# Fitting an antibody to the loops of PPT2

This site on human lysosomal thioesterase PPT2 posed a mixed chemical problem. Loops rich in small residues exposed polar backbone beside acidic side chains and aromatic rings, so a binder had to cover nonpolar surface while supplying partners for the polar groups it buried.

Target sequence: SYKPVIVVHGLFDSSYSFRHLLEYINETHPGTVVTVLDLFDGRESLRPLWEQVQGFREAVVPIMAKAPQGVHLICYSQGGLVCRALLSVMDDHNVDSFISLSSPQMGQYGDTDYLKWLFPTSMRSNLYRICYSPWGQEFSICNYWHDPHHDDLYLNASSFLALINGERDHPNATVWRKNFLRVGHLVLIGGPDDGVITPWQSSFFGFYDANETVLEMEEQLVYLRDSFGLKTLLARGAIVRCPMAGISHTAWHSNRTLYETCIEPWLS

Starting antibody Fv: VH: QVQLVQSGAEVKKPGSSVKVSCKASGGTFSNYAISWVRQAPGQGLEYLGYIIPEYGTANYNEKFKGRVTITADKSTSTAYMELSSLRSEDTAVYYCARGSKWFDSTPYAFDIWGQGTMVTVSS VL: DVVMTQSPLSLPVTLGQPASISCRSSQSLVHSDGNTYLYWFQQRPGQSPRRLIYKVSNRDSGVPDRFSGSGSGTDFTLKISRVEAEDVGVYYCMQGTYWPPTFGQGTKLEIK

Folding the sequences together gives this model.
């Protein structure tokens, strides 16, 4: 009687990371079918995000077909970008709740342990030289790298984020917006103690201006132009914001208070 | 000018609960983190937790988890801190403090403080 | 929890003389966004804390320019260039980089 739940993991991640989340769902919504997609695990999570979107699309189709009443998505970190693109490219999705769990929805501009592992001598101010090249765009991290000091390069070079945000002209933009708007609820989760997503407000569609001042979702051009439907969703009452301090990046799916406050109410 | 006005002093017995209020006036309330900090007599400051009234989201210092509950009423611009299973070492002045807007980098800026509420726990 | 250690805990000062309070954290306070969320508060006798300095070195509105903050990483200092009678009270450093926020023990400034 509960809708099935599909879980999409993040960078350098695997299905095991969600064992606590699965436990919480089983306790509060017994009988819920939960599928943690076991694709693009570990280093495979560095593959271009459009490649990941295609693979995840193929995996979710049979799950959605078996649940005509709808499904829920819980999408963690990088996985939240995969899920948002899924909702845009699928004209037949039946997602009720799209739960974005600390995802860099407006991009990333921060030094992280994973970034330092991949590019150990680079600083965030210099990564645009790598990421805004054809070679750099072959890595998922660079697909959502968003340097606020090189916005012209971002708009020209981004093969993923600038497109799904409607920041660069694309023949499919109108259709993608229509498809995304079919979602019942967009649940945005994140917080200041995340430590990885930079700015952490990216999880709420906030981002830096050129002075590194964070502008809210409602101040973003993509919101004001309603490029992919955020203004429409907010006006419809479909956007739920659930900020929580005190949770590190790797703890979002293993914190009971976070689950009970921000996730549980949306798993009808 | 934004002010935080707290409820009056309380005397409680061990094992009971106390609920302290914090009313904001002269400014915006709901989109800020409202935090609670305590100070035992002659001692330093200790953080208890916060709430963001707009979203009803709260989190607590692990030291007090299970005993502290922080809530808010947006219609009256009032936050509440309830501490249960009181002990004599909970005797302290309890302050509410307004942090930054929830959207700022950290909610712990504490630029505005209430006047404090003395809670005395004695048998 | 990040431990904040202040030195000295008691600071008698002659009026008009400088004062310096040290604060050391158990780990770097540099946030992933590049900022350092280190604060200084003043608590005069019988009053609520008042923020003096935010993000290491920025004075709040209404705070006299004789107060200054400095430091980086794990070592921070609050300086008062010329102590006045109104400066009597307890001074606390606080870190807001890591959950939960934590305070130093306090430094009691007194006029000798």
């Amino acid at each position: 009687s509960y809708k099935p739940v599909i879980v999409v993991h993040g960078l350098f991640d695997s299905s095991y990371s969600f064992r606590h989340l699965l436990e919480y769902i089983n306790e509060t919504h017994p009988g819920t079918v939960v599928t943690v997609l076991d694709l693009f695990d570990g280093r495979e999570s560095l593959r271009p995000l459009w490649e990941q979107v295609q693979g995840f699309r193929e995996a979710v189709v049979p799950i959605m077909a078996k649940a005509p009443q709808g499904v829920h998505l819980i999408c963690y970190s990088q996985g939240g970008l995969v899920c948002r693109a899924l909702l845009s490219v699928m004209d037949d999705h039946n997602v009720d709740s799209f739960i974005s769990l600390s995802s860099p929805q407006m991009g990333q501009y921060g030094d992280t342990d994973y970034l330092k592992w991949l590019f150990p001598t680079s600083m965030r101010s210099n990564l645009y030289r790598i990421c805004y090249s054809p070679w750099g765009q072959e890595f998922s991290i660079c697909n959502y790298w968003h340097d606020p000091h090189h916005d012209d390069l971002y708009l020209n070079a981004s093969s993923f984020l600038a497109l799904i945000n409607g920041e660069r002209d694309h023949p499919n933009a109108t259709v993608w917006r229509k498809n995304f708007l079919r979602v019942g609820h967009l649940v945005l989760i994140g917080g200041p103690d995340d430590g990885v997503i930079t700015p952490w407000q990216s999880s709420f569609f906030g981002f830096y201006d050129a002075n590194e001042t964070v502008l809210e979702m409602e101040e973003q051009l993509v919101y004001l132009r309603d490029s992919f439907g955020l203004k429409t969703l907010l006006a419809r009452g479909a956007i739920v914001r659930c900020p929580m301090a005190g949770i590190s990046h790797t703890a979002w799916h293993s914190n009971r208070t976070l689950y009970e406050t921000c996730i549980e109410p949306w798993l009808s | 000018q934004v002010q935080l006005v707290q409820s009056g002093a309380e005397v409680k017995k061990p094992g009971s609960s106390v609920k302290v209020s914090c009313k904001a006036s002269g400014g915006t309330f709901s989109n800020y983190a409202i935090s609670w900090v305590r100070q035992a007599p002659g001692q330093g400051l200790e953080y208890l937790g916060y709430i963001i009234p707009e979203y009803g989201t709260a989190n607590y210092n692990e030291k007090f988890k299970g005993r502290v509950t922080i809530t808010a009423d947006k219609s009256t611009s009032t936050a509440y801190m309830e501490l249960s299973s009181l002990r004599s070492e909970d005797t302290a002045v309890y302050y509410c403090a307004r942090g930054s807007k929830w959207f700022d980098s950290t909610p712990y800026a504490f630029d505005i403080w209430g006047q404090g509420t003395m809670v005395t726990v004695s048998s | 929890d990040v431990v904040m250690t202040q030195s000295p805990l008691s600071l008698p000062v002659t009026l008009g003389q400088p004062a310096s309070i040290s604060c050391r954290s158990s780990q770097s306070l540099v946030h992933s966004d590049g900022n350092t969320y280190l604060y200084w508060f003043q608590q005069r006798p019988g009053q609520s804390p008042r923020r003096l300095i935010y993000k290491v070195s920025n004075r709040d509105s209404g705070v006299p320019d004789r107060f200054s903050g400095s430091g980086s990483g794990t070592d921070f200092t609050l300086k008062i260039s010329r102590v006045e009678a109104e400066d009597v009270g307890v001074y606390y450093c606080m870190q807001g980089t890591y959950w939960p926020p934590t305070f130093g023990q306090g430094t009691k400034l007194e006029i000798k």

The structures and the direction of every change in binding came from computation, and none was checked by experiment. Antibody residues are labelled HC (heavy chain) or LC (light chain), and numbering runs sequentially along each chain. Each candidate was made from, and compared with, the best design so far, called the template.

## 1. HC D104G, A109Y and F110M

Together, these mutations were predicted to destabilize the complex greatly. HC D104 had only grazed target W200 and Q201, and the other two positions had made no steady contact. The candidate could not be placed reliably on the target, so contacts could not explain the loss. The starting design remained the template.

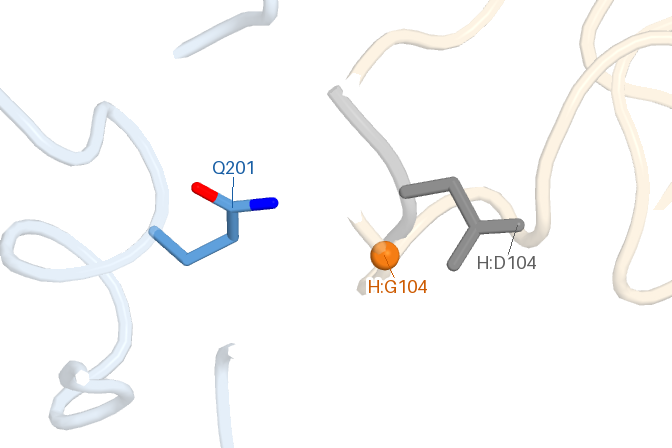
HC D104G is shown near target Q201, with the old side chain gray, the new residue orange and the target blue. The close-ups each come from a single predicted structure, whose polar contacts are dashed; a bond that most other predictions lack is treated as absent in the text.

## 2. HC A33Y, A109Y and F110M

This set was predicted to stabilize the complex and became the template. HC Y33 packed against target A245, where alanine had made no steady contact, while HC Y109 and M110 stayed off the target. Packing of HC P107 on target P192 and LC W99 on target A245 was lost. The reach of HC Y33 plausibly helped, but its effect was not isolated.

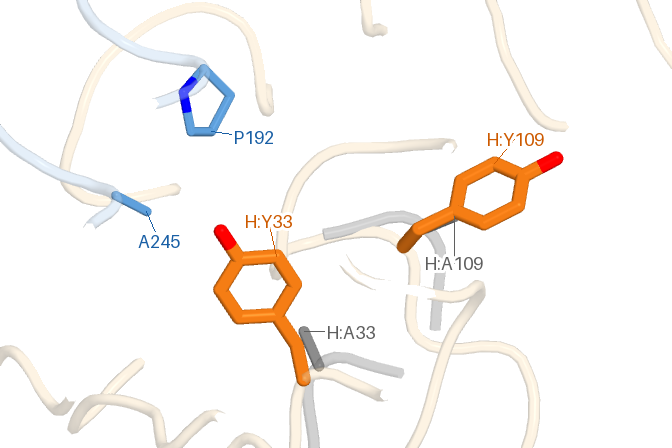
HC A33Y and A109Y are shown with target P192 and A245.

## 3. HC Y33A, N59H and I112V

The prediction was a less stable complex, and the template stayed. HC H59 kept asparagine's hydrogen bond to the target A245 backbone and added packing on target M244 and G246, while LC H31 gained a bond to target D193. HC position 112 made no steady contact in either form. Losing the HC Y33 ring from target A245 may have outweighed the additions.

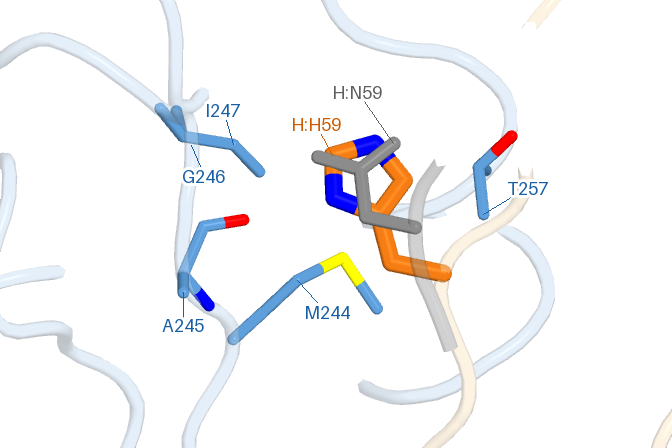
HC N59H is shown with target M244, A245 and G246.

## 4. HC Y33A, F103L and I112V

A large destabilization was predicted, so the candidate was dropped. HC F103 had lain against target Q201, V214, L215 and E216. Leucine preserved the backbone hydrogen bond to Q201 but packed only on target W200. HC W102 also lost target R241, and the HC Y33 contact was again missing. The steeper fall than in candidate 3, which shared two mutations, suggested that this patch suited a broad, flat ring.

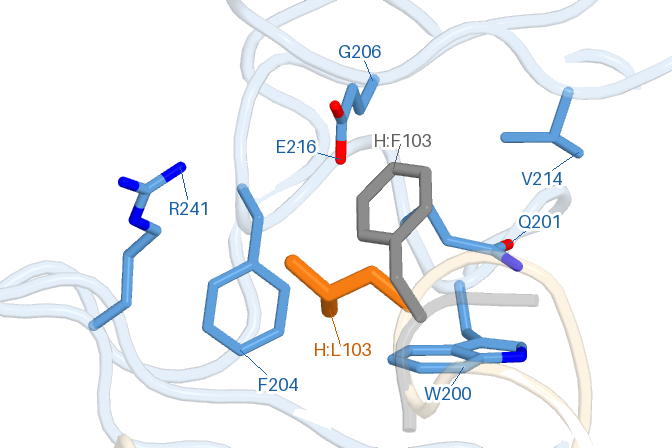
HC F103L is shown with target W200, Q201, V214 and E216.

## 5. HC Y33A and I112V with LC P101Y

These mutations were predicted to destabilize the complex severely and were not kept. Unlike proline, LC Y101 packed against target D193 and hydrogen-bonded to it. However, HC Y108 lost its own bond to D193 while gaining packing on target P192. One tyrosine may simply have displaced another, on top of the loss of HC Y33 and of a proline that could have shaped the loop.

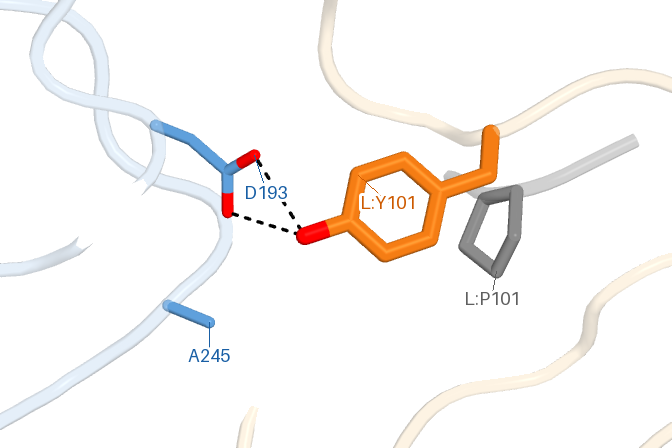
LC P101Y is shown with target D193 and A245.

## 6. LC H31R

This single mutation was predicted to stabilize the complex and was carried forward. Arginine retained histidine's hydrogen bond to the target P192 backbone and added a salt bridge to target D193. Nearby, LC S32 gained a backbone-to-backbone bond with target D111, and the LC D33 backbone bonded to target R124. The gain belonged to this mutation, probably because a long, positively charged side chain suited the acidic loop.

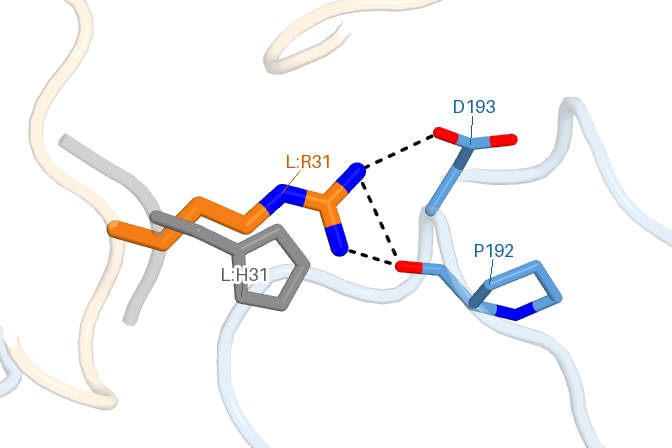
LC H31R is shown with target P192 and D193.

## 7. HC D104E and I112V

Predicted stability was essentially unchanged, and the template stood. HC E104 only brushed target Q201, much as aspartate had brushed W200 and Q201, and HC V112 remained off the target. These conservative changes apparently had little to act on.

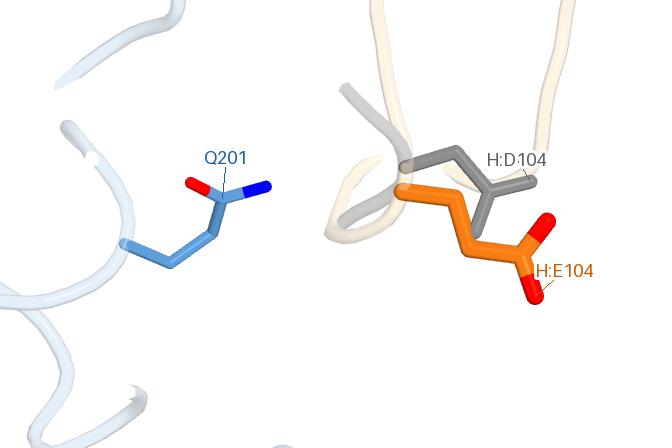
HC D104E is shown with target Q201.

## 8. HC G56S with LC S32Y and D33T

This combination was predicted to destabilize the complex and was set aside. LC S32 had packed on target G110 and T198 and hydrogen-bonded to D111 and T198. Tyrosine instead lay against target D111, T112 and K116, bonding to the last two. LC T33 lacked the bond to target R124, and HC S56 grazed target T261. Extra packing by HC T57 and N59 apparently did not make up for the rearrangement.

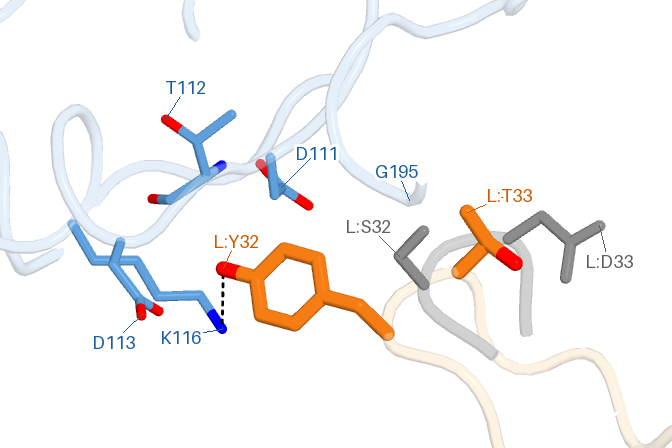
LC S32Y and D33T are shown near target D111, T112 and K116, with the old binder laid onto the new pose.

## 9. HC Y50I with LC S32Y and D33T

The complex was predicted to be about as stable as before, so the template was retained. HC I50 still packed on target A245 but could not supply tyrosine's hydrogen bond. LC Y32 now rested on target G195, LC T33 grazed target T198, and LC R31 lost both its interactions. New contacts from HC T57 to target C242 and T261, and from HC N59 to the target G246 backbone, may have balanced those losses.

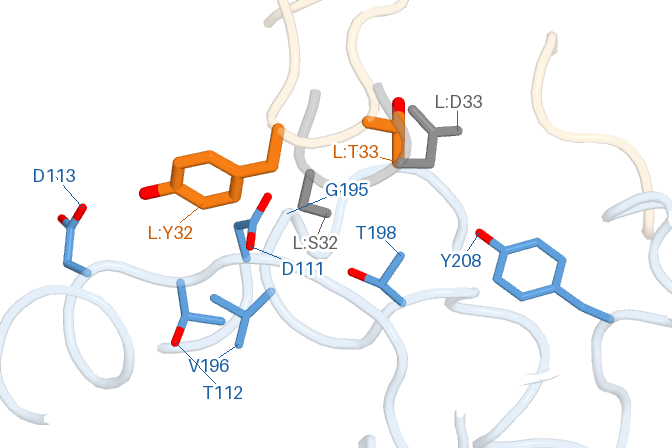
LC S32Y and D33T are shown with target D111, G195 and T198.

## 10. HC Y50R and I112V

A slight destabilization was predicted, and neither mutation was kept. HC R50 formed a salt bridge with target D193 and still packed on target A245, but the bond to the A245 backbone disappeared, as did packing by HC Y33. With LC R31 already available to D193, a second positive charge may have offered little in return.

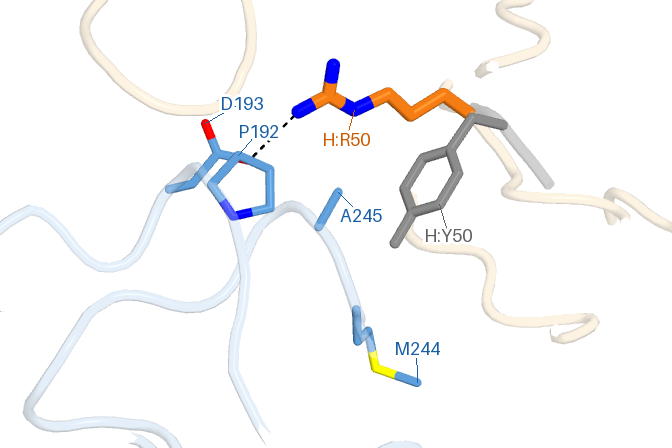
HC Y50R is shown with target D193 and A245.

## 11. HC Y33T and I112V with LC R31H

These changes were predicted to destabilize the complex sharply, leaving the template in place. HC T33 lost the packing on target A245, and LC H31 held neither target P192 nor D193. Both side chains may have been too short, and histidine is also mostly uncharged at neutral pH, but the separate costs could not be assigned.

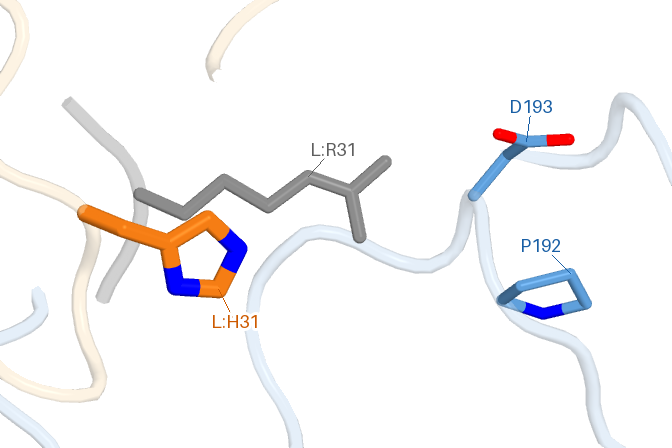
LC R31H is shown with target P192 and D193.

## 12. HC N31T, Y50I, G56S and K101R with LC S32Y

This group was predicted to stabilize the complex slightly and became the template. HC R101 made a salt bridge to target E216, where lysine had made no steady contact. LC Y32 packed on target G195 and V196 and bonded to the I197 backbone. HC I50 and S56 touched the target only lightly, and HC T31 stayed clear.

Elsewhere, HC T57, N59 and S105 gained contacts with target C242, G246 and W200, respectively, while LC D33 lost target R124. No single mutation could take the credit, and LC Y32 had settled differently in each candidate that carried it.

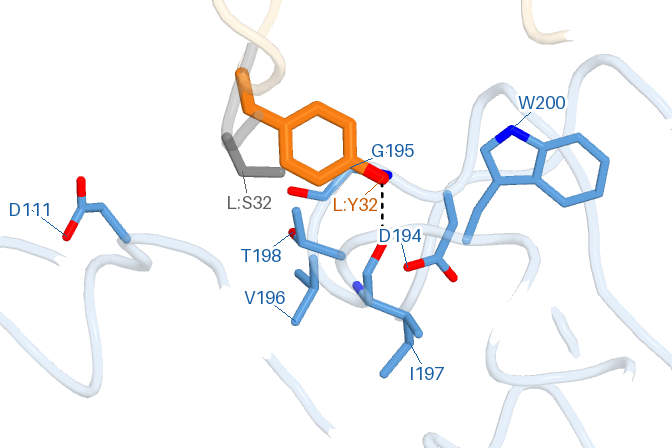
LC S32Y is shown with target G195, V196 and I197.

## 13. HC G27Y and I112V with LC D33T

No appreciable change in stability was predicted, and the template stayed. Neither HC position engaged the target before or after, and LC T33 merely skimmed target T198. Since LC D33 no longer had a steady contact, there was probably little to lose.

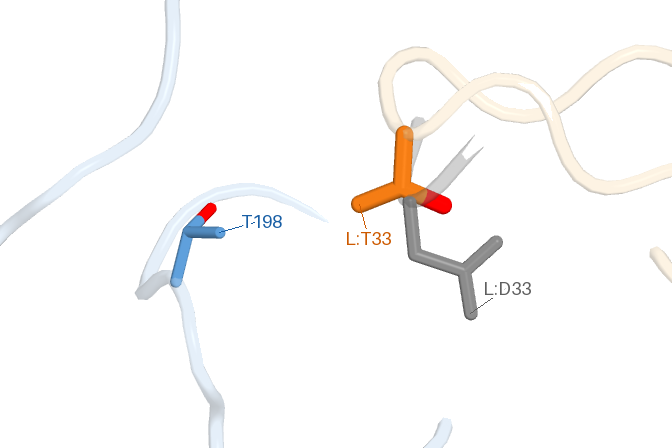
LC D33T is shown with target T198.

## 14. HC F103K and Y108H

This pair was predicted to destabilize the complex greatly and was rejected. HC K103 kept the backbone bond to target Q201 but gave up the ring's packing. It formed a salt bridge with target E216 while HC R101 lost its own. HC H108 no longer held target D193, and HC W102 lost target F204 amid other shifts in packing. Removing these aromatic contacts likely drove the decline, although the two mutations were not separated.

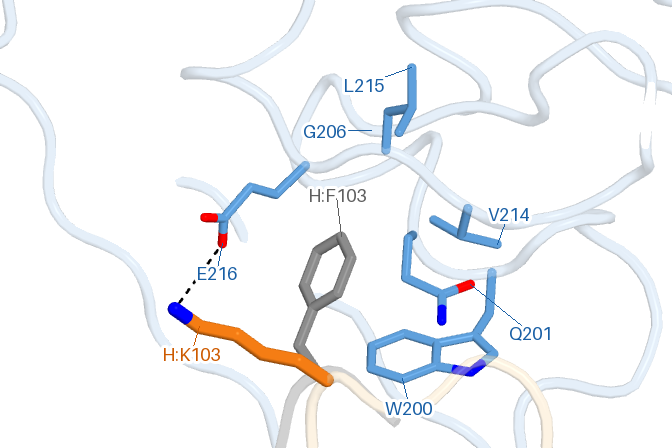
HC F103K is shown with target Q201, V214, L215 and E216.

## The final design and what the target favored

Candidate 12 was the best design, with a complex predicted to be far more stable than the starting one. It carried HC N31T, A33Y, Y50I, G56S, K101R, A109Y and F110M, together with LC H31R and S32Y.

Final sequence: VH: QVQLVQSGAEVKKPGSSVKVSCKASGGTFSTYYISWVRQAPGQGLEYLGIIIPEYSTANYNEKFKGRVTITADKSTSTAYMELSSLRSEDTAVYYCARGSRWFDSTPYYMDIWGQGTMVTVSS VL: DVVMTQSPLSLPVTLGQPASISCRSSQSLVRYDGNTYLYWFQQRPGQSPRRLIYKVSNRDSGVPDRFSGSGSGTDFTLKISRVEAEDVGVYYCMQGTYWPPTFGQGTKLEIK

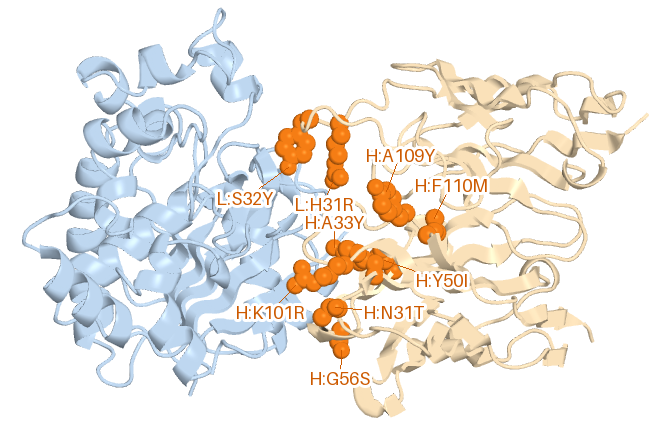
The final complex is shown with the target pale blue, the binder pale orange and the side chains that differ from the start as orange spheres.

The predictions favored an aromatic core, with HC W102 against target W200, F204, R241 and P243, HC F103 across Q201 and V214 to E216, and HC Y33 on A245. HC I52, Y55 and T57 packed around target P243, while the small polar HC T57 and N59 bonded to exposed backbone.

At target D193, they favored arginine at LC 31, the only gain traced to a single mutation, alongside a hydrogen-bonding tyrosine at HC 108. Support for HC R101 and LC Y32 was weaker, since they arrived within a group that gave only a slight predicted gain.

The predictions went against candidates that replaced the rings at HC 33 or 103, shortened HC Y108, or brought further partners to target D193 from HC 50 or LC 101, although all of these came with other mutations. A new hydrogen bond or salt bridge was best judged alongside the contacts it displaced.